Researcher: The surface our binder covers is mostly helical, with some adjoining beta sheet, and belongs to a stress-response A/B barrel domain-containing protein from Porphyromonas.

The target sequence is MIRHIVMFKLKEELSERDLTDIISRAKTELEALVPKIDVLRDLKVYTNVNPKEEYHFSLIADLDKFEDVEVYALHPDHMAIVTGLIKPNLAKRACVDIVV

The starting minibinder is GGNSMSEKILEAITIAATAIFEFGKKNGLSSEEREDLAMDVAYDIYEASDEDDDEFYEYYAKALEKAAKRVLELAEKKRKQ

The two are predicted to dock like this:
Amino acid sequence: MIRHIVMFKLKEELSERDLTDIISRAKTELEALVPKIDVLRDLKVYTNVNPKEEYHFSLIADLDKFEDVEVYALHPDHMAIVTGLIKPNLAKRACVDIVV
Amino acid sequence: GGNSMSEKILEAITIAATAIFEFGKKNGLSSEEREDLAMDVAYDIYEASDEDDDEFYEYYAKALEKAAKRVLELAEKKRKQ
């Protein structure tokens, strides 16, 4: 099984309220992808509780194999969230894919 | 629409993002680089979604060209390093 882990830093100009609202929407919308994307076994969004770190939140997605990551990433329902919510507010992104 | 984009625009975004992702793959870009460029081209097309049909497809073609050139620039940089 592959665990796809992504960390997101949102733009510095966003207020604390905007950060909270964007992360809440991201959690709701991204987690709702699980029944919509066949290769996606699970997806959870987590807020970073450490205020000293630059990344604001993360997602952890579980897939059967590495080739499924691009199927998820390019899926129309995922791309809708990317364009409508994530990309407009994103400053920095990092990812790792691990075997679990 | 208010809380979702049209099926036409979402289809166009998905096709362009997939094409740029695959072009990056063939040119030796990392998965992260390919995903970033796919997100970029998708967002450029999304921003054009308010244009009429004639202007939309011209902007769509320009977004693809911009992203493809960026793939080649990154690939060239990797060969020099």

Modeller: All structures and binding outcomes here are computed, not measured. Swaps are made in the binder, and each candidate is compared with the reference, the best design so far.

Researcher: What happens with isoleucine in place of Met5 and phenylalanine in place of Asp40? Met5, in a loop, grazes the target's Ala80 and Thr83, while Asp40, in helix 2, forms a salt bridge with its Lys87.

Modeller: The pair is predicted to weaken binding. Ile5 brushes only Thr83, and Phe40 hardly reaches Lys87. The lost charge pair is a plausible cause, though neither swap is isolated.

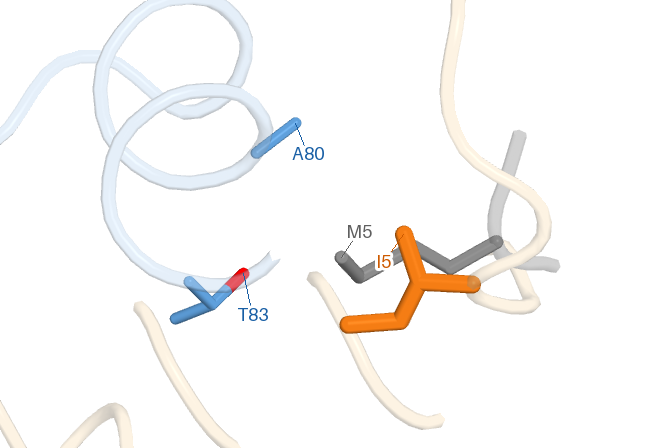
Isoleucine in place of Met5 near Ala80 and Thr83, with the old side chain gray, the new one orange and target residues blue. Throughout, dashed lines are the polar contacts of just the one model drawn; only those that persist from model to model count as bonds in the text.

Researcher: And asparagine in place of Glu32, which rests against the target's Cys95 from helix 2?

Modeller: Computed binding goes up, and this becomes the reference. Asn32 keeps that contact and adds a hydrogen bond to the backbone of Cys95. A short, neutral amide probably suits this target strand better than a longer acid.

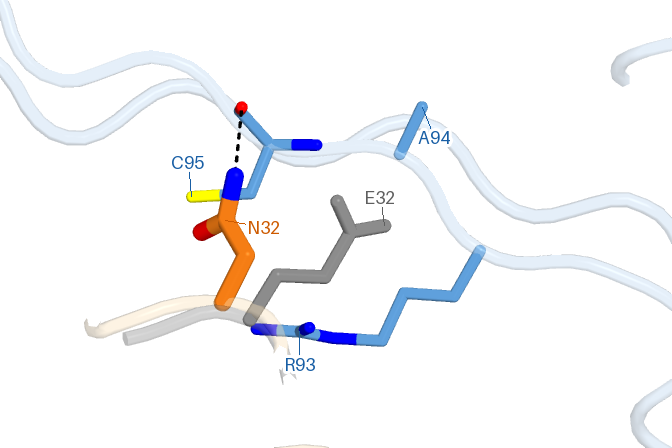
Asparagine in place of Glu32, with the target's Arg93, Ala94 and Cys95.

Researcher: Glu22, in helix 1, lies near a like charge, the target's Glu70. What about histidine in its place?

Modeller: Predicted binding is about the same, so the reference stays. His22 only skims Glu70, and the binder's Lys25 loses its salt bridge to that residue. Any relief from repulsion may be offset.

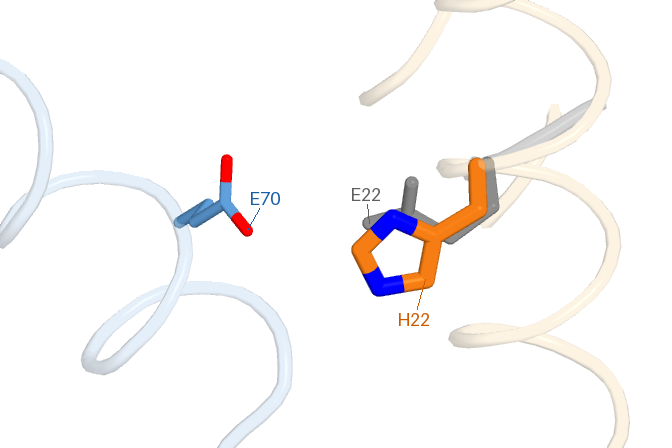
Histidine in place of Glu22, beside the target's Glu70.

Researcher: Take glutamate in place of Ile13 and histidine in place of Arg34. From helix 1, Ile13 lies against the target's Met79 and Thr83; from helix 2, Arg34 grazes its Glu70.

Modeller: The modelled interaction gets weaker. Glu13 just brushes Thr83, and His34 has no lasting contact. The binder's Thr14 and Glu35 also lose the target's Pro76 and Ala73, respectively. A charge probably fits this nonpolar patch poorly, although His34 may contribute.

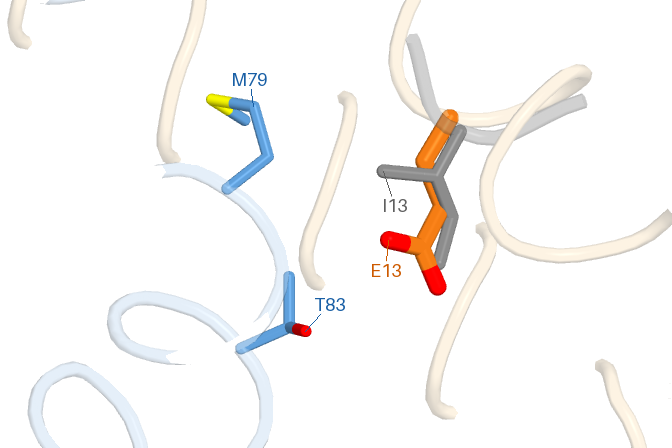
Glutamate in place of Ile13, with the target's Met79 and Thr83.

Researcher: What of tyrosine in place of Met5, with its light touch on the target's Ala80 and Thr83?

Modeller: Computed binding hardly moves. Tyr5 finds no steady partner, which suggests those glancing contacts matter little.

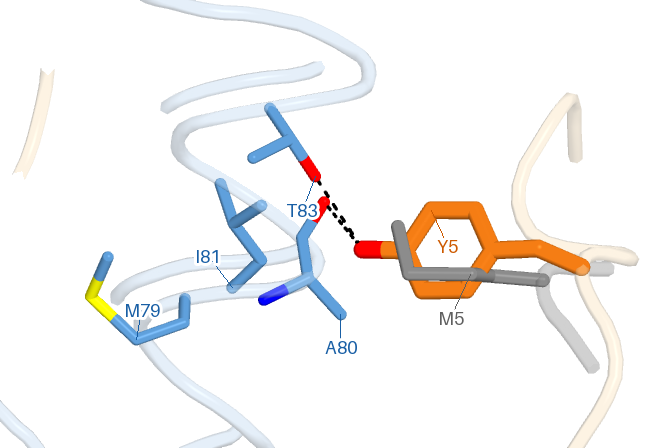
Tyrosine in place of Met5, near the target's Ala80 and Thr83.

Researcher: Could lysine in place of Glu22 use the nearby negative charge of the target's Glu70?

Modeller: The modelled interaction is essentially unchanged. Lys22 forms no stable contact. Like the histidine, it suggests that repulsion here costs little.

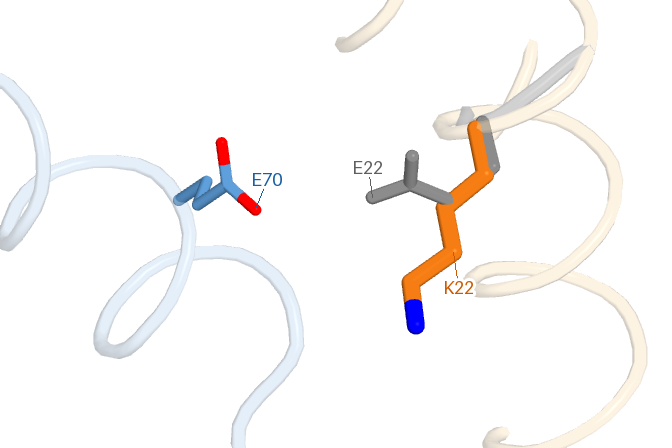
Lysine in place of Glu22, with the target's Glu70.

Researcher: How about glutamate in place of Lys77, in helix 3, which has no steady contact with the target?

Modeller: Predicted binding stays level. Glu77 makes none either, so this charge appears unimportant to the interface.

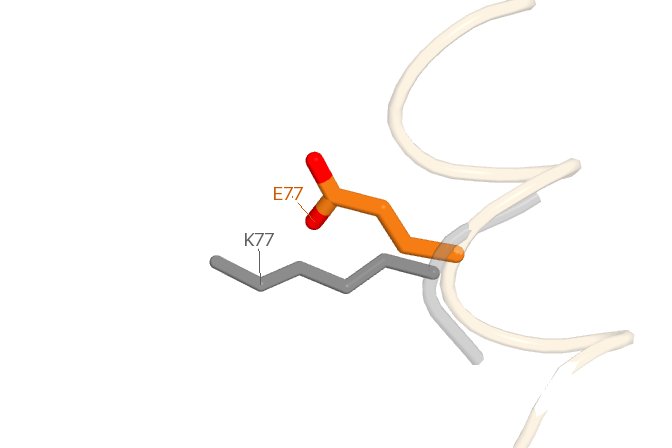
Glutamate in place of Lys77, with no target residue close enough to draw.

Researcher: Ala17, in helix 1, lightly touches the target's Leu74 and Met79. What does leucine in its place do?

Modeller: It is predicted to weaken binding greatly. Leu17 packs against both, but the binder's Ile13 loses Met79 and Thr83, and its Thr14 loses Pro76. The bulkier side chain probably props the helix away, sacrificing its neighbours' fit.

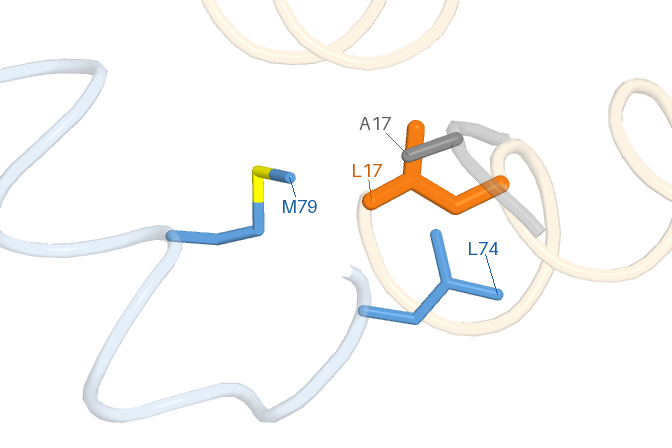
Leucine in place of Ala17, with the target's Leu74 and Met79.

Researcher: Consider glutamine in place of Asp40, the partner of the target's Lys87, with isoleucine in place of Tyr46, which meets its Thr83 from helix 2.

Modeller: Computed binding goes down sharply. Gln40 lies against Lys87 and hydrogen-bonds to it, and Ile46 still meets Thr83. The binder's Leu10 gains the target's Met79, but Ile13 loses it, and Tyr43 loses Thr83. Giving up the charge pair, the ring or both may unsettle the packing.

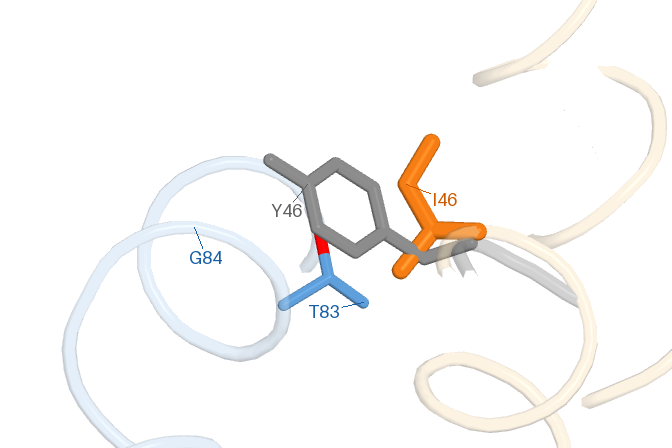
Isoleucine in place of Tyr46, with the target's Thr83 and Gly84.

Researcher: In helix 1, what about glutamine in place of Glu11 and valine in place of Thr14? Glu11 has no regular partner, and Thr14 sits against the target's Pro76.

Modeller: The modelled interaction gets stronger, and both swaps join Asn32 in the reference. Gln11 remains unengaged, while Val14 reaches the target's Met79 as well as Pro76. Trading a hydroxyl for a methyl plausibly suits this greasy patch without adding bulk, though the swaps cannot be credited separately.

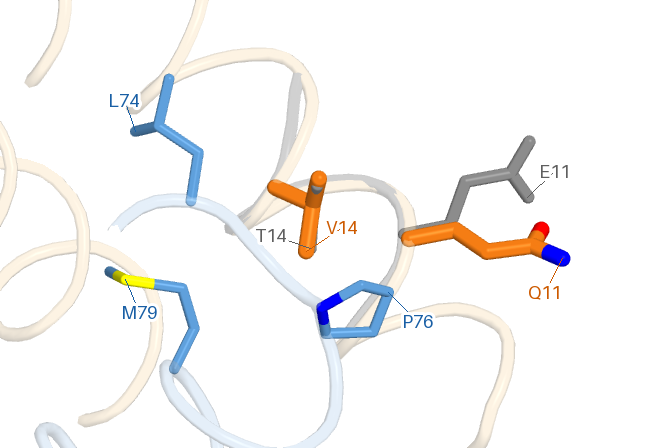
Valine in place of Thr14 and glutamine in place of Glu11, near the target's Leu74, Pro76 and Met79.

Researcher: And lysine in place of Ser49, a loop residue with no lasting hold on the target?

Modeller: That is predicted to strengthen binding, so Lys49 is carried forward. It has no steady contact either, and the contacts leave the gain unexplained.

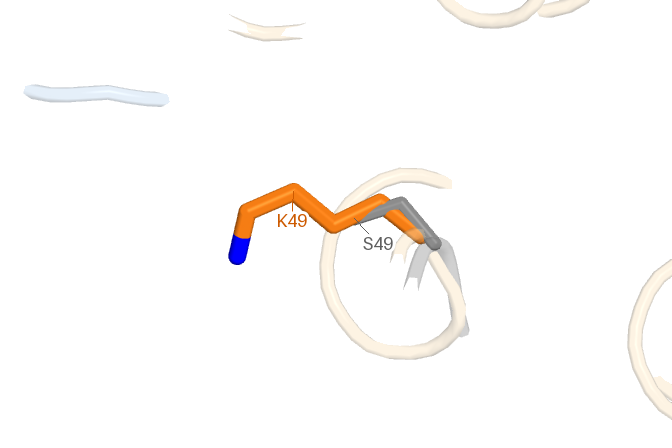
Lysine in place of Ser49, with no target residue near enough to show.

Researcher: Phe21, in helix 1, covers the target's Glu70 and Leu74. What about tyrosine in its place?

Modeller: Computed binding holds steady, as does the reference. Tyr21 keeps both contacts, so the shared ring probably does the work.

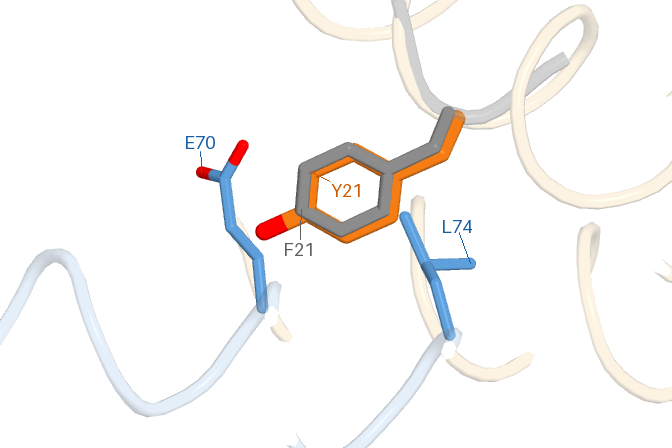
Tyrosine in place of Phe21, with the target's Glu70 and Leu74.

Researcher: In helix 2, take asparagine in place of Asp36 and tryptophan in place of Tyr46. Asp36 forms a salt bridge with the target's Arg93, and Tyr46 now lies against its Thr83 and Gly84.

Modeller: Together they are predicted to weaken binding. Asn36 offers Arg93 only a hydrogen bond, while Trp46 keeps both contacts. The missing charge may be responsible, but the larger ring could matter too.

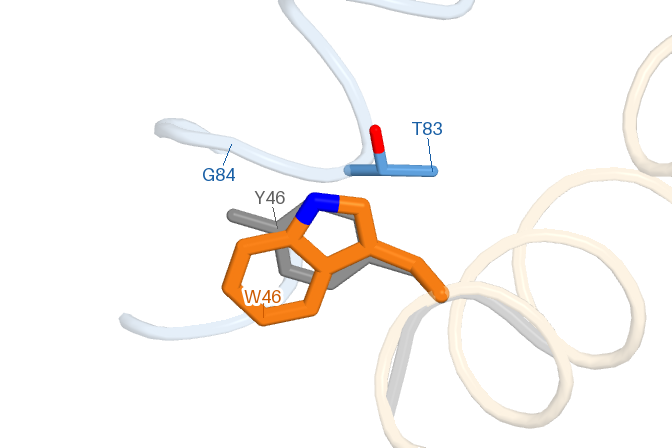
Tryptophan in place of Tyr46, with the target's Thr83 and Gly84.

Researcher: What about leucine in place of Val14 and glutamine in place of Ala17? Val14 contacts the target's Pro76 and Met79, and Ala17 grazes its Leu74 and Met79.

Modeller: The modelled interaction gets much weaker. The binder cannot be placed with confidence, so no new contacts can be described. Both side chains grow, and crowding would fit the earlier Leu17 result.

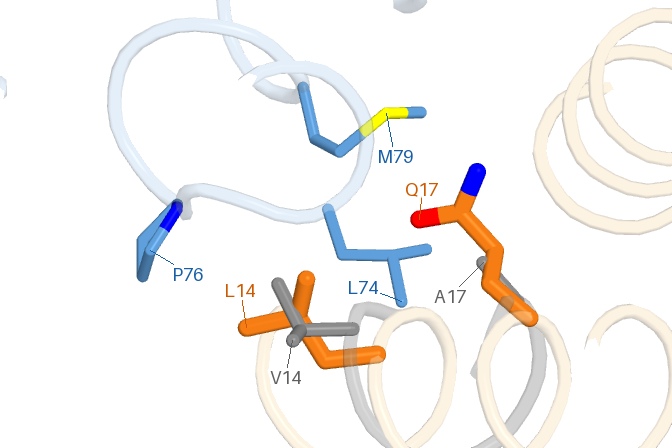
Leucine in place of Val14 and glutamine in place of Ala17, with the target's Leu74, Pro76 and Met79.

Researcher: In helix 2, consider methionine in place of Glu35 and histidine in place of Tyr43. Glu35 touches the target's Ala73 and pairs with its Arg93; Tyr43 spans its Thr83, Lys87 and Pro88.

Modeller: Computed binding goes down. Met35 meets Ala73 and the target's Leu74 but cannot form the salt bridge, and the smaller His43 keeps only Lys87 and Pro88. Either loss could explain it.

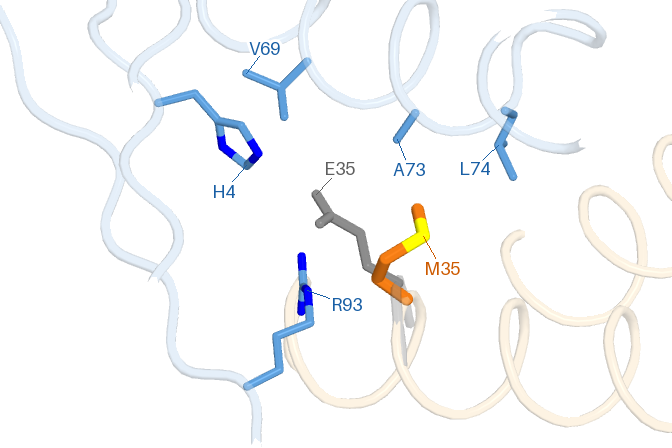
Methionine in place of Glu35, near the target's Ala73, Leu74 and Arg93.

Researcher: How about isoleucine in place of both Leu10 and Val14? In helix 1, Leu10 rests on the target's Pro76 and Ala80, and Val14 on its Pro76 and Met79.

Modeller: The modelled interaction gets weaker. Both isoleucines keep those partners, but the binder's Ile13 loses the target's Thr83, and its Thr18 loses Leu74. Altered branching or extra bulk probably shifts the helix.

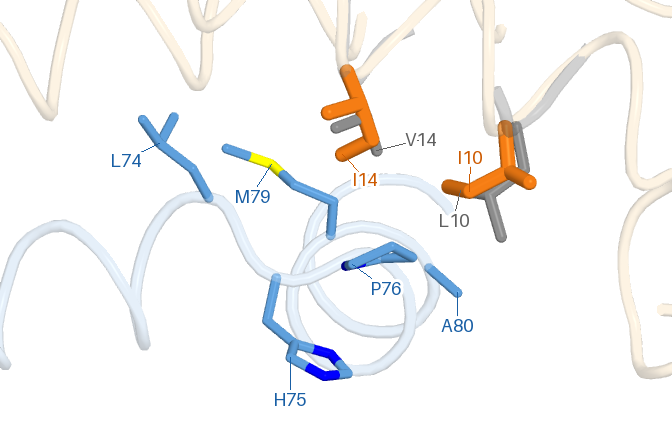
Isoleucine in place of Leu10 and Val14, near the target's Pro76, Met79 and Ala80.

Researcher: And valine in place of Ile9, a helix 1 residue without a steady target contact?

Modeller: Predicted binding is much the same. Val9 also stays clear of the target, probably why trimming it matters little.

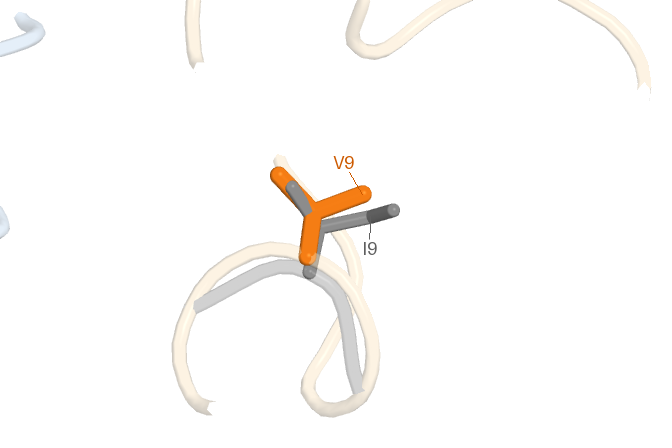
Valine in place of Ile9, with no target residue within drawing range.

Researcher: What of asparagine in place of Asp50, in a loop and with no consistent target partner?

Modeller: Computed binding is about unchanged. Asn50 has no partner either, so this charge seems dispensable.

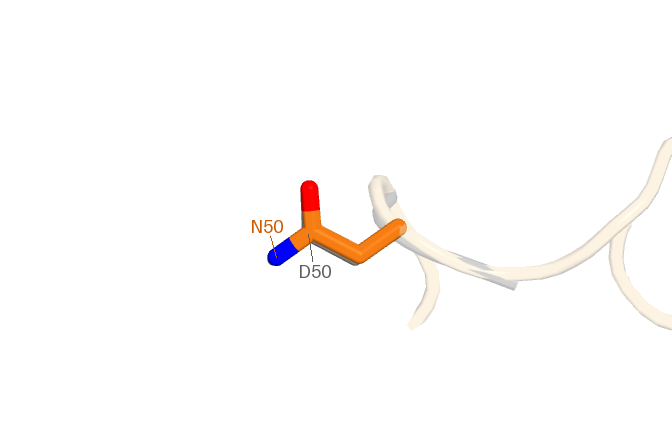
Asparagine in place of Asp50, with no target residue close enough to appear.

Researcher: Take isoleucine in place of Ala17 and aspartate in place of Glu35. Ala17 skims the target's Leu74 and Met79, while Glu35 touches its Ala73 and pairs with its Arg93.

Modeller: This is predicted to weaken binding severely, and no reliable bound arrangement emerges. Crowding at position 17 is again plausible, and the shorter acid might fall short of Arg93.

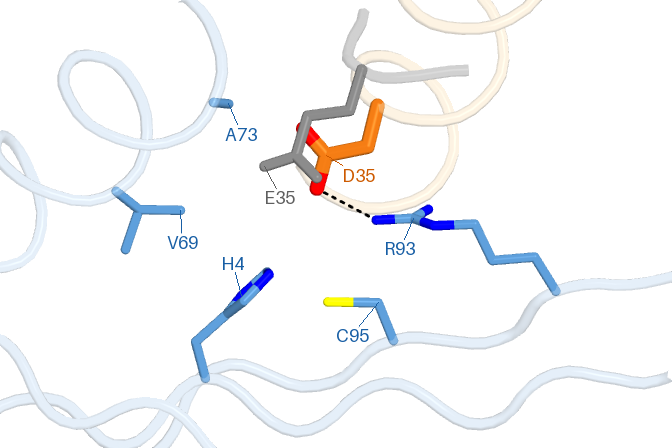
Aspartate in place of Glu35, near the target's Ala73, Arg93 and Cys95.

Researcher: Which design comes out best, then?

Modeller: The one carrying Gln11, Val14, Asn32 and Lys49. Its computed binding is far stronger than the starting design's, and its interface is confidently predicted.

Its sequence is GGNSMSEKILQAIVIAATAIFEFGKKNGLSSNEREDLAMDVAYDIYEAKDEDDDEFYEYYAKALEKAAKRVLELAEKKRKQ

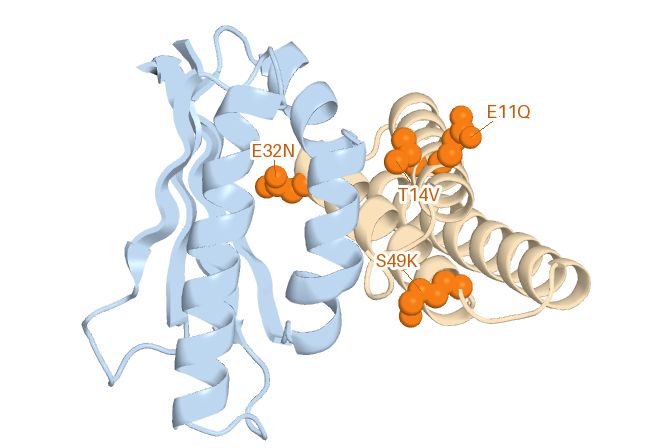
The final complex, with the target pale blue, the binder pale orange and side chains that differ from the start as orange spheres.

Researcher: What does this target want from a binder?

Modeller: The predictions favor closely fitted nonpolar side chains on helix 1: Leu10, Ile13 and Val14 over the target's Pro76, Met79, Ala80 and Thr83. Beside its Leu74, they favor a small Ala17 and a ring at binder position 21.

On helix 2, they favor Asn32 bonding to the backbone of the target's Cys95, acids at 35 and 36 facing its Arg93, and an acid at 40 facing its Lys87. The binder's Met39 covers the target's Val82 and Arg93, while Tyr43 and Tyr46 gather around its Thr83. Support for those acids and tyrosines comes from paired swaps, and the benefit of Lys49 remains unexplained.

The predictions argue most clearly against bulk at binder position 17, and more tentatively against a charge at 13, enlarging Val14 or neutralizing the acids that face Arg93 and Lys87.